# Substitutions in a minibinder against an Akkermansia peptidoglycan-binding protein

The target was a peptidoglycan-binding protein from Akkermansia muciniphila.

Target sequence: MQAPLYNGVPLQEGDESGDIKKLQIYLNGIAKFYPSIRKVQEDGRFDSSMKQAVLSFQKIFSLIPNGLIDEGTFDKICKAYAMVNK

Starting minibinder: SNLSPEERAAVSMRKVEAAVSDYKRRYRAGEKDLDQPYAAVGEAMLTQSKAAEKVGDGAKREFIRFLQEQLKEFPDDPQMQKIARHIIENLRN

A model of the two together, with the target as the first chain:
Amino acid sequence: MQAPLYNGVPLQEGDESGDIKKLQIYLNGIAKFYPSIRKVQEDGRFDSSMKQAVLSFQKIFSLIPNGLIDEGTFDKICKAYAMVNK
Amino acid sequence: SNLSPEERAAVSMRKVEAAVSDYKRRYRAGEKDLDQPYAAVGEAMLTQSKAAEKVGDGAKREFIRFLQEQLKEFPDDPQMQKIARHIIENLRN
Repeated sequence: MQAPLYNGVPLQEGDESGDIKKLQIYLNGIAKFYPSIRKVQEDGRFDSSMKQAVLSFQKIFSLIPNGLIDEGTFDKICKAYAMVNK
Repeated sequence: SNLSPEERAAVSMRKVEAAVSDYKRRYRAGEKDLDQPYAAVGEAMLTQSKAAEKVGDGAKREFIRFLQEQLKEFPDDPQMQKIARHIIENLRN
């Protein structure tokens, strides 16, 4: 699986893409180590359940908890996944 | 900045010690939501794991001993058990 790419536009509820599917896979892998992050469907659709997972991730990792995947949140998700996925 | 691998590991280890100290204080105080201090511990420990790998086997063994001490100190803490065991396993591979 190729890593997701951040194109400079925050990802948010309502969006759909292959990069969102990759981020869902990443969030689910992270959730194995952080039980308060609920697992999400890996379907590439940024729905309300994915927004809640992003909010939980942001709170846990001391980001602004706005439910958007901006560059800072994107980078932190990728880093956290790399650290737990060996 | 041109830090040596040993200097990077020392800087990284100070961050591990700070994060673990904060986590221990909150754990012993009975705080129910430890996810934020746990995330800080996890990030620091994983960073130190990579730093120790770049220094060599001695640094890896020292960090494994440190992690084993955390397992003994937190025997009923599933989060600490999970991250410490994960990192020990990675350092041994």

All structures and effects described here came from computational prediction and scoring of the interface, not from measurement.

## 1. A39E

The first mutant replaced A39, in the binder's second helix, with glutamate. The starting design could not be placed reliably on the target, so the alanine had no assignable partners. The substitution was disfavored by the calculation. Placement remained uncertain, leaving no structural explanation, and the starting design stayed the incumbent, the best design so far.

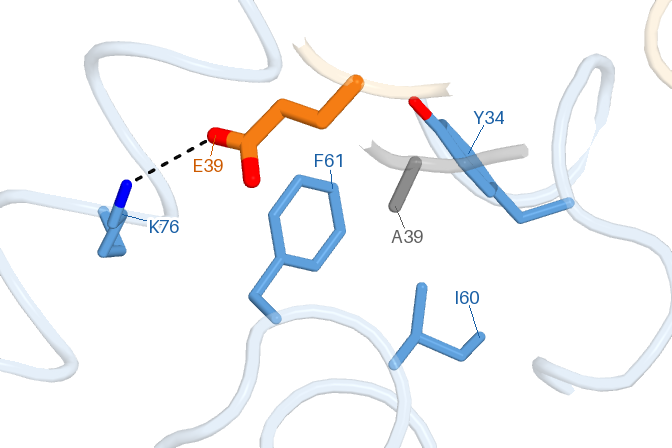
Close-up of A39E with target Y34, I60, F61 and K76, showing the old side chain in gray, the new one in orange and target residues in blue. Dashes in these pictures mark polar contacts in a single prediction; a bond that most other predictions lack is treated as absent in the text.

## 2. Q36I/A39Y

Two larger hydrophobic surfaces were introduced in helix 2, at binder positions that had no established contacts. The pair was computed to be unfavorable. Neither the isoleucine nor the tyrosine could be assigned a partner, and their separate effects were unknown.

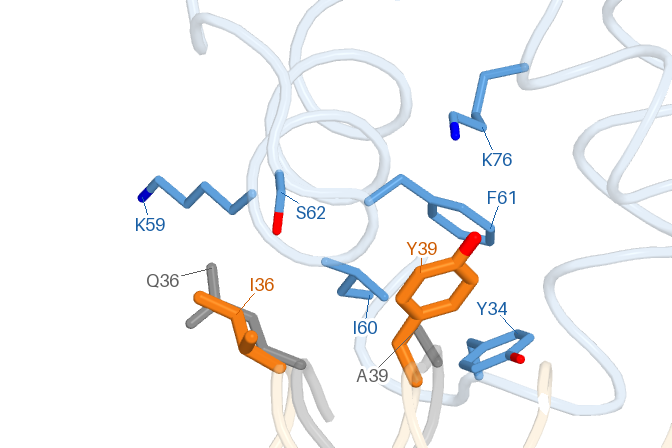
Q36I/A39Y with target Y34, K59, I60, F61, S62 and K76.

## 3. A39D

Binder A39, still without a defined partner, was changed to aspartate. Predicted binding was stronger, and this mutant became the incumbent. The complex now had a credible geometry, in which D39 lay against target Y34, S36 and I60 and hydrogen-bonded to both the backbone and the side chain of S36. A short carboxylate is well suited to gripping a backbone NH and a neighboring hydroxyl together. Glutamate, with the same charge and an extra methylene, had not helped, suggesting that reach mattered as well as polarity.

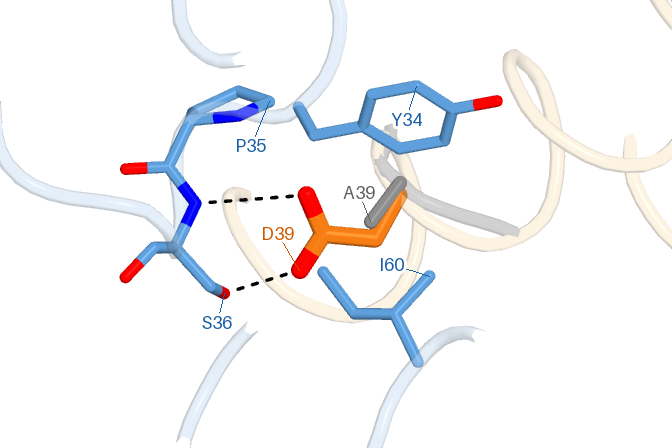
A39D with target Y34, P35, S36 and I60, the old binder laid onto the new pose.

## 4. K50E

This substitution reversed the charge of binder K50, a helix 2 residue that made no consistent contact with the target. The mutant was inferior by the score. Its position on the target became uncertain, a result the lysine's contacts did not explain.

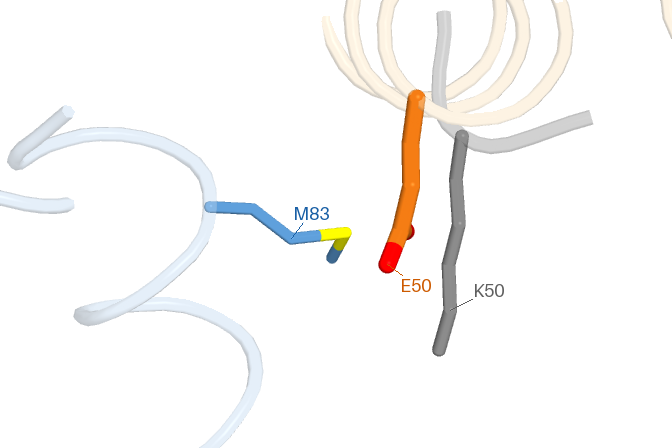
K50E with target M83.

## 5. L46I

Binder L46, in helix 2, rested against target Y34 and was exchanged for its isomer, isoleucine. Predicted binding was much weaker, and the complex lost its defined arrangement. Isoleucine branches closer to the backbone, so it may have presented less of its nonpolar surface where the target could meet it.

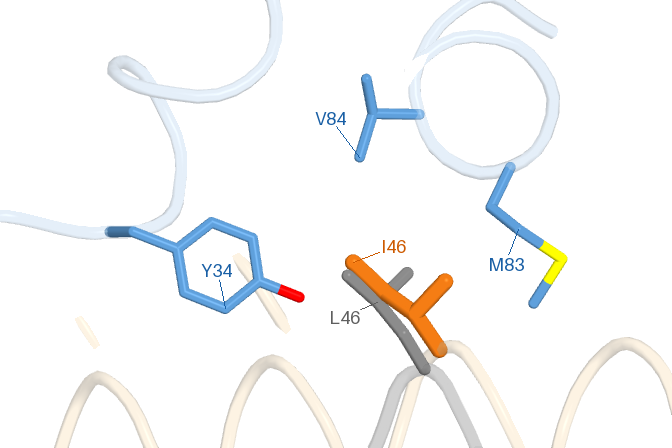
L46I with target Y34, M83 and V84.

## 6. D39K/I83Q

Lysine replaced binder D39, the hydrogen-bonding partner of target S36, while glutamine replaced binder I83, which touched target F33 from helix 4. The calculation strongly disfavored the combination, and no dependable binding mode remained. Lysine cannot accept hydrogen bonds as aspartate does, and glutamine is a more polar neighbor for a phenyl ring. Either substitution, or both, could have been responsible.

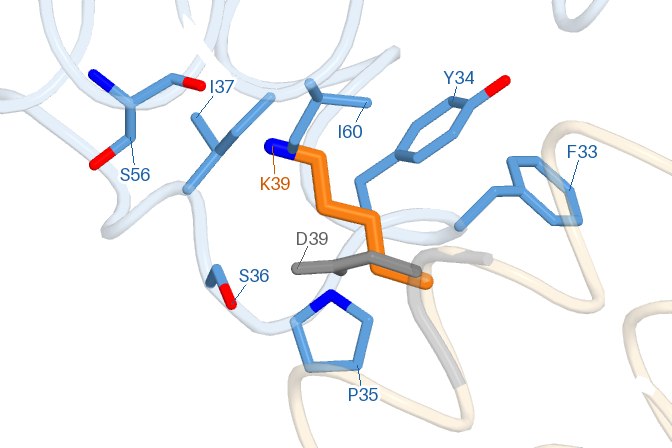
D39K with target residues including Y34, P35, S36 and I60, the mutant laid onto the earlier design's pose.

## 7. L46A

Binder L46, the neighbor of target Y34, was cut back to a methyl group. This was computed to be highly unfavorable, and the binder could no longer be located with confidence. Together with L46I, the result suggested that position 46 needed a hydrophobic group projecting well out from the helix.

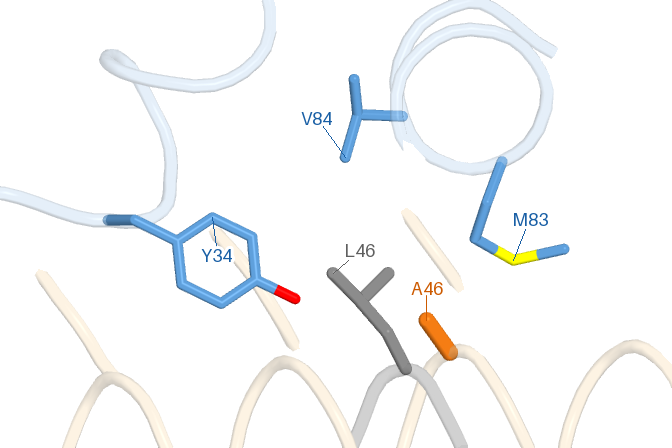
L46A with target Y34, M83 and V84.

## 8. D39F

Phenylalanine took the place of binder D39, which bonded to target S36 and also touched Y34 and I60. The mutant was far inferior by the score, with no trustworthy orientation on the target. An aromatic ring might have suited the tyrosine and isoleucine, but it was bulkier and could not reproduce the bonds to the serine.

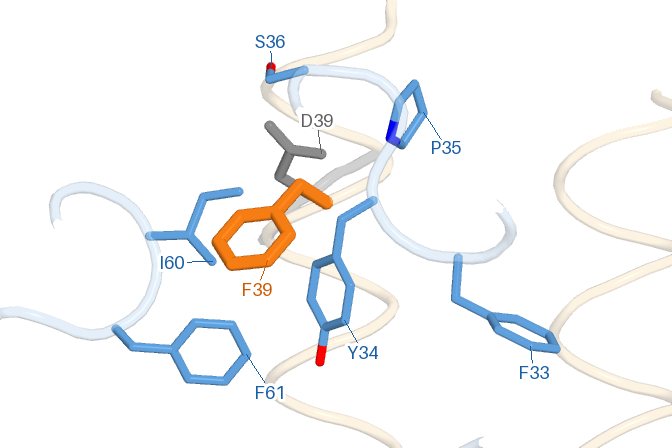
D39F with target residues including Y34, S36, I60 and F61, the mutant laid onto the earlier design's pose.

## 9. D39L

Leucine, which branches at the same carbon as aspartate, was substituted for binder D39 beside target Y34, S36 and I60. Predicted binding fell sharply, and the docking again became uncertain. Since a roughly similar shape was not enough, the carboxylate's hydrogen bonds were probably what made D39 valuable.

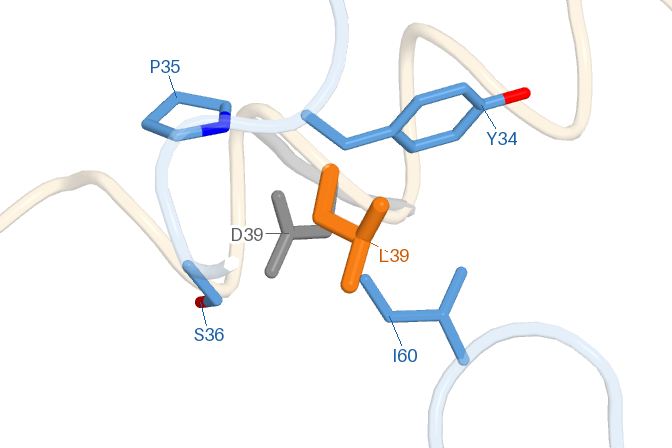
D39L with target Y34, P35, S36 and I60, the mutant laid onto the earlier design's pose.

## 10. L46F

Binder L46, in contact with target Y34, was enlarged to phenylalanine. The substitution was strongly favored by the calculation and was carried forward alongside D39.

The ring lay against target F33, M83 and V84, a nonpolar patch that the leucine had not engaged. Other binder contacts shifted too: E43 reached target I60, Q79 met target P35 and hydrogen-bonded to the backbone of F33, and I83 left F33. The likeliest source of the gain was better burial of hydrophobic surface by the broad, flat ring.

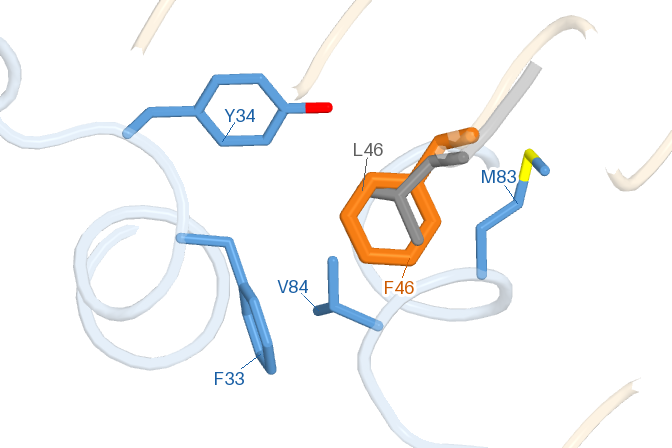
L46F with target F33, Y34, M83 and V84.

## 11. K50N

In the new incumbent, binder K50 leaned on target M83. Replacing it with the shorter, neutral asparagine left predicted binding essentially unchanged, and the lysine was retained. N50 also touched M83, so neither the length nor the positive charge of lysine seemed important here.

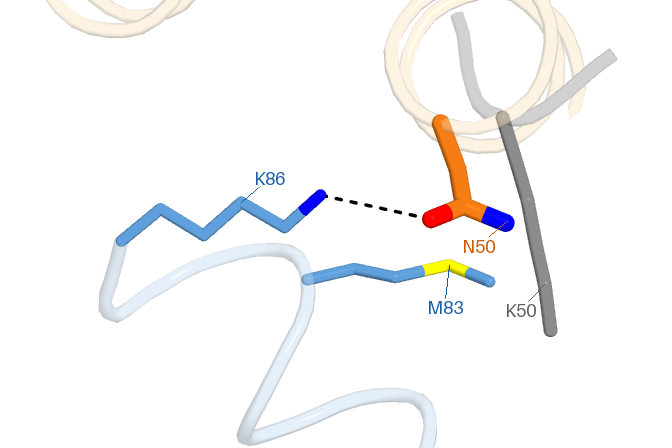
K50N with target M83 and K86.

## 12. D35Y

Binder D35, in helix 2, sat against target P35 and was changed to tyrosine. The change was computed to be very unfavorable. Y35 still touched the proline, but binder Q79 lost its hydrogen bond to the backbone of target F33. Although aromatic rings often stack well on proline, this one may have been too bulky and nudged the binder aside. The contacts did not clearly account for so large a penalty.

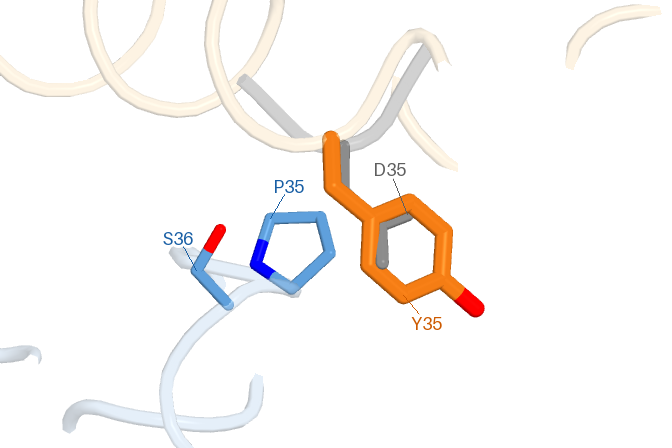
D35Y with target P35 and S36.

## 13. F46Y

A hydroxyl was added to binder F46, whose ring contacted target F33, M83 and V84. Predicted binding was far weaker. The tyrosine kept the same partners, so the contacts alone offered no explanation. Plausibly the hydroxyl crowded the patch, or was shielded from water without gaining a hydrogen bond in return.

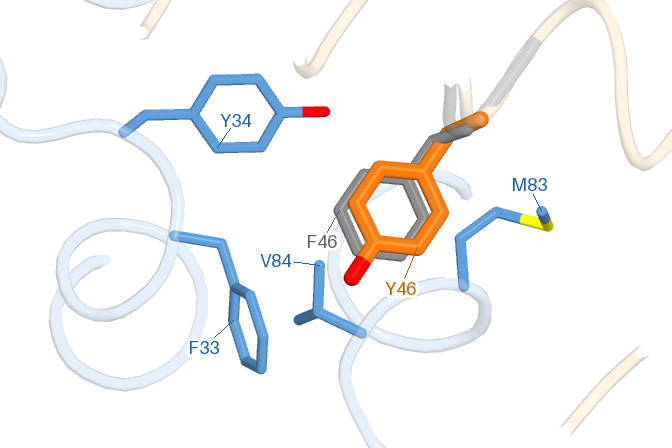
F46Y with target F33, Y34, M83 and V84.

## 14. F46W

Tryptophan was tried in place of binder F46, against the same patch of target F33, M83 and V84. The score ranked this mutant well below the incumbent. W46 kept M83 and V84 but lost F33, while binder D39 fitted less closely against target S36 and binder E43 parted from target I60. The indole was probably too large to settle without disturbing the rest of helix 2.

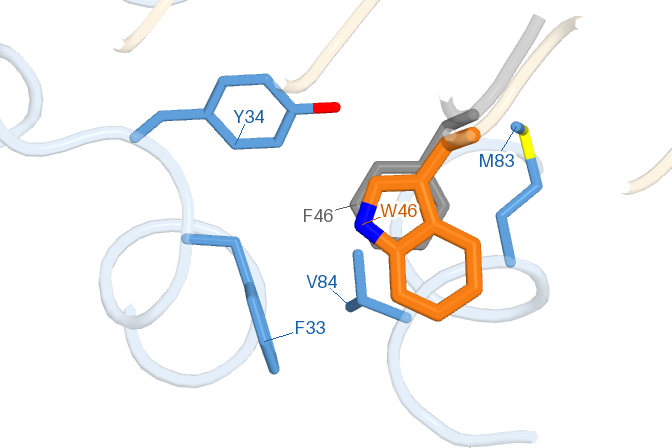
F46W with target F33, Y34, M83 and V84.

## 15. D35N

Binder D35, next to target P35, was converted to its neutral amide. The calculation showed no clear preference, and the aspartate stayed. N35 preserved the proline contact, and binder K82 came to rest against target K32. Set beside D35Y, this suggested that compact size mattered more than charge at position 35.

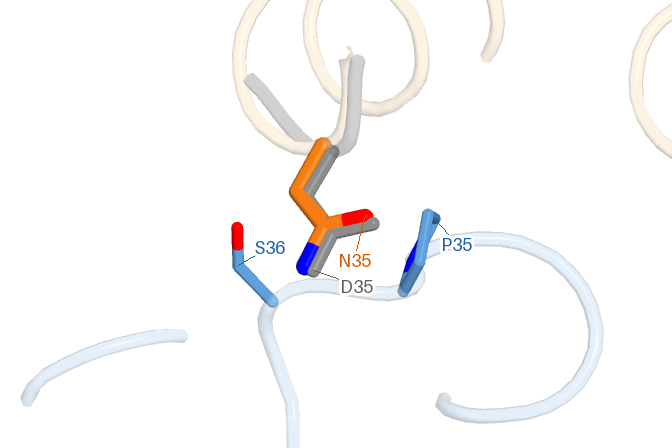
D35N with target P35 and S36.

## 16. E43S/F46Y

This mutant shortened binder E43, which lay along target I60 and F61, and put tyrosine in place of binder F46, the partner of target F33, M83 and V84. It was heavily disfavored by the calculation. S43 only grazed target Y34, I60 and F61, and Y46 touched M83 and V84 but not F33. Serine lacks the methylene groups with which glutamate can cover a hydrophobic surface. However, F46Y alone had carried a large penalty, so the cost of E43S could not be established.

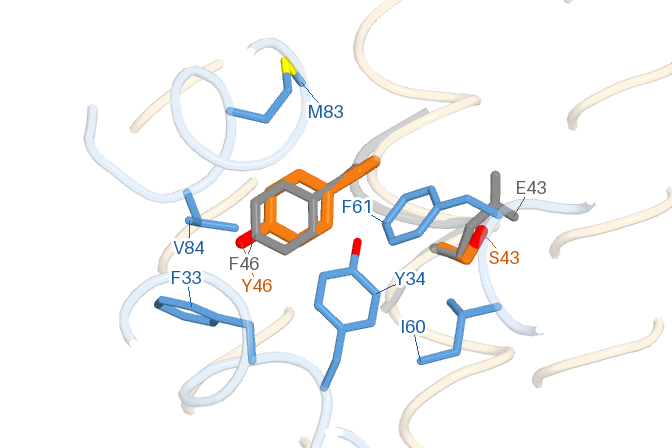
E43S/F46Y with target F33, Y34, I60, F61, M83 and V84.

## 17. K82V

From helix 4, binder K82 lay across target F33 and hydrogen-bonded to the backbone of target K32. Its replacement by valine was markedly inferior by the score. V82 still touched F33, and binder Y38 and I83 joined it there, but the bond to K32 was gone. Binder E43 also left target I60, and binder Q79 lost its bond to the F33 backbone. Lysine apparently offered a combination that valine could not, a nonpolar stem for the ring and an amino group for a backbone carbonyl.

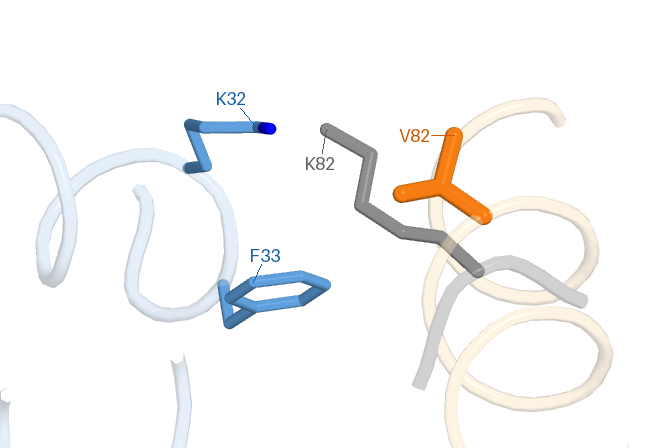
K82V with target K32 and F33.

## 18. Y38F/K50E

In helix 2, binder Y38, which touched target P35, lost its hydroxyl, and binder K50, which touched target M83, became glutamate. The pair was computed to be favorable, and both substitutions entered the incumbent.

F38 kept the proline contact, and E50 formed a salt bridge with target K79. The backbone of binder G42 gained a hydrogen bond to target Y34, binder F46 added Y34 to its partners, and binder I83 returned to target F33. Binder Q79 gave up its contacts with target F33 and P35, which therefore appeared dispensable.

The salt bridge was a plausible contributor, but K50E alone had been disfavored when position 46 was still leucine. Its effect may have depended on how the helix was seated, or Y38F may have supplied the gain. Neither substitution could be credited individually.

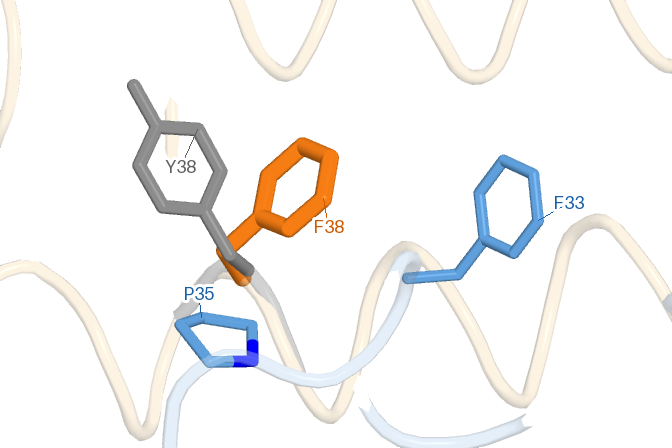
Y38F, from the Y38F/K50E mutant, with target F33 and P35.

## 19. Q36E

Binder Q36, in helix 2, only brushed target S36 and was changed to glutamate. Predicted binding was about the same, and the incumbent stood. E36 made an equally marginal contact, so the added charge probably remained in solvent.

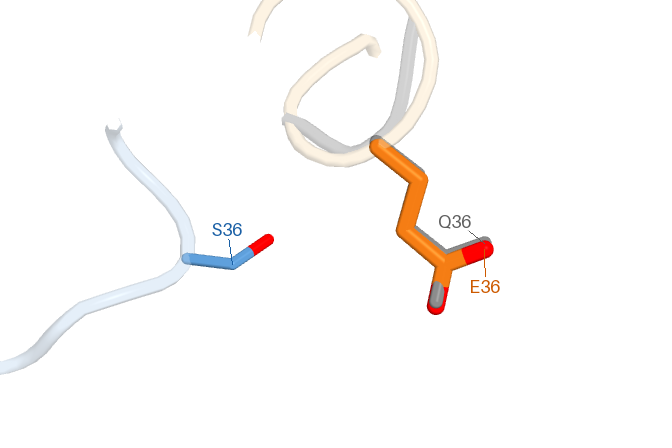
Q36E with target S36.

## The resulting design

The best design overall was Y38F/A39D/L46F/K50E. It was far superior to the starting sequence by the score, and its interface was predicted with confidence.

Final sequence: SNLSPEERAAVSMRKVEAAVSDYKRRYRAGEKDLDQPFDAVGEAMFTQSEAAEKVGDGAKREFIRFLQEQLKEFPDDPQMQKIARHIIENLRN

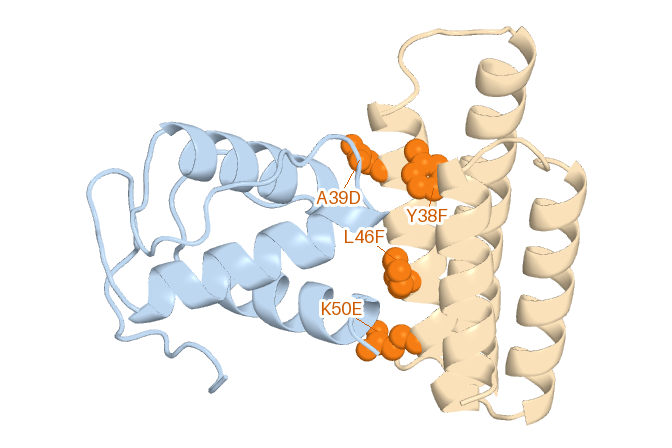
The whole final complex, with the target in pale blue, the binder in pale orange and side chains that differ from the start as orange spheres.

## What the predictions favored at this target

Binder positions 39 and 46 stood out. At 39 the predictions favored aspartate, a short acceptor for the backbone and hydroxyl of target S36, over alanine, glutamate, leucine or phenylalanine. At 46 they favored phenylalanine against target F33, Y34, M83 and V84. Aliphatic residues seemed to cover this patch too poorly, while tyrosine and tryptophan incurred large penalties.

Binder position 82 was best left as lysine, able both to cover target F33 and to bond to the K32 backbone. Beside target P35, binder position 35 tolerated aspartate or asparagine but not tyrosine. Binder F38 against that proline and E50 opposite target K79 were favored as a pair.

Other modelled contacts were not tested in isolation. Binder G42 bonded to target Y34, and binder E43 lay along target I60 and F61. Binder I83 and H86 flanked target F33, with H86 also bonding to the backbone of target V84. Target K86 formed a salt bridge with binder E53 and touched binder N90.

Overall, the predictions favored a closely fitted phenyl ring supported by polar bonds to the target's backbone. They argued against extra bulk at binder positions 35 and 46, and against trading the hydrogen bonds at 39 and 82 for purely hydrophobic side chains.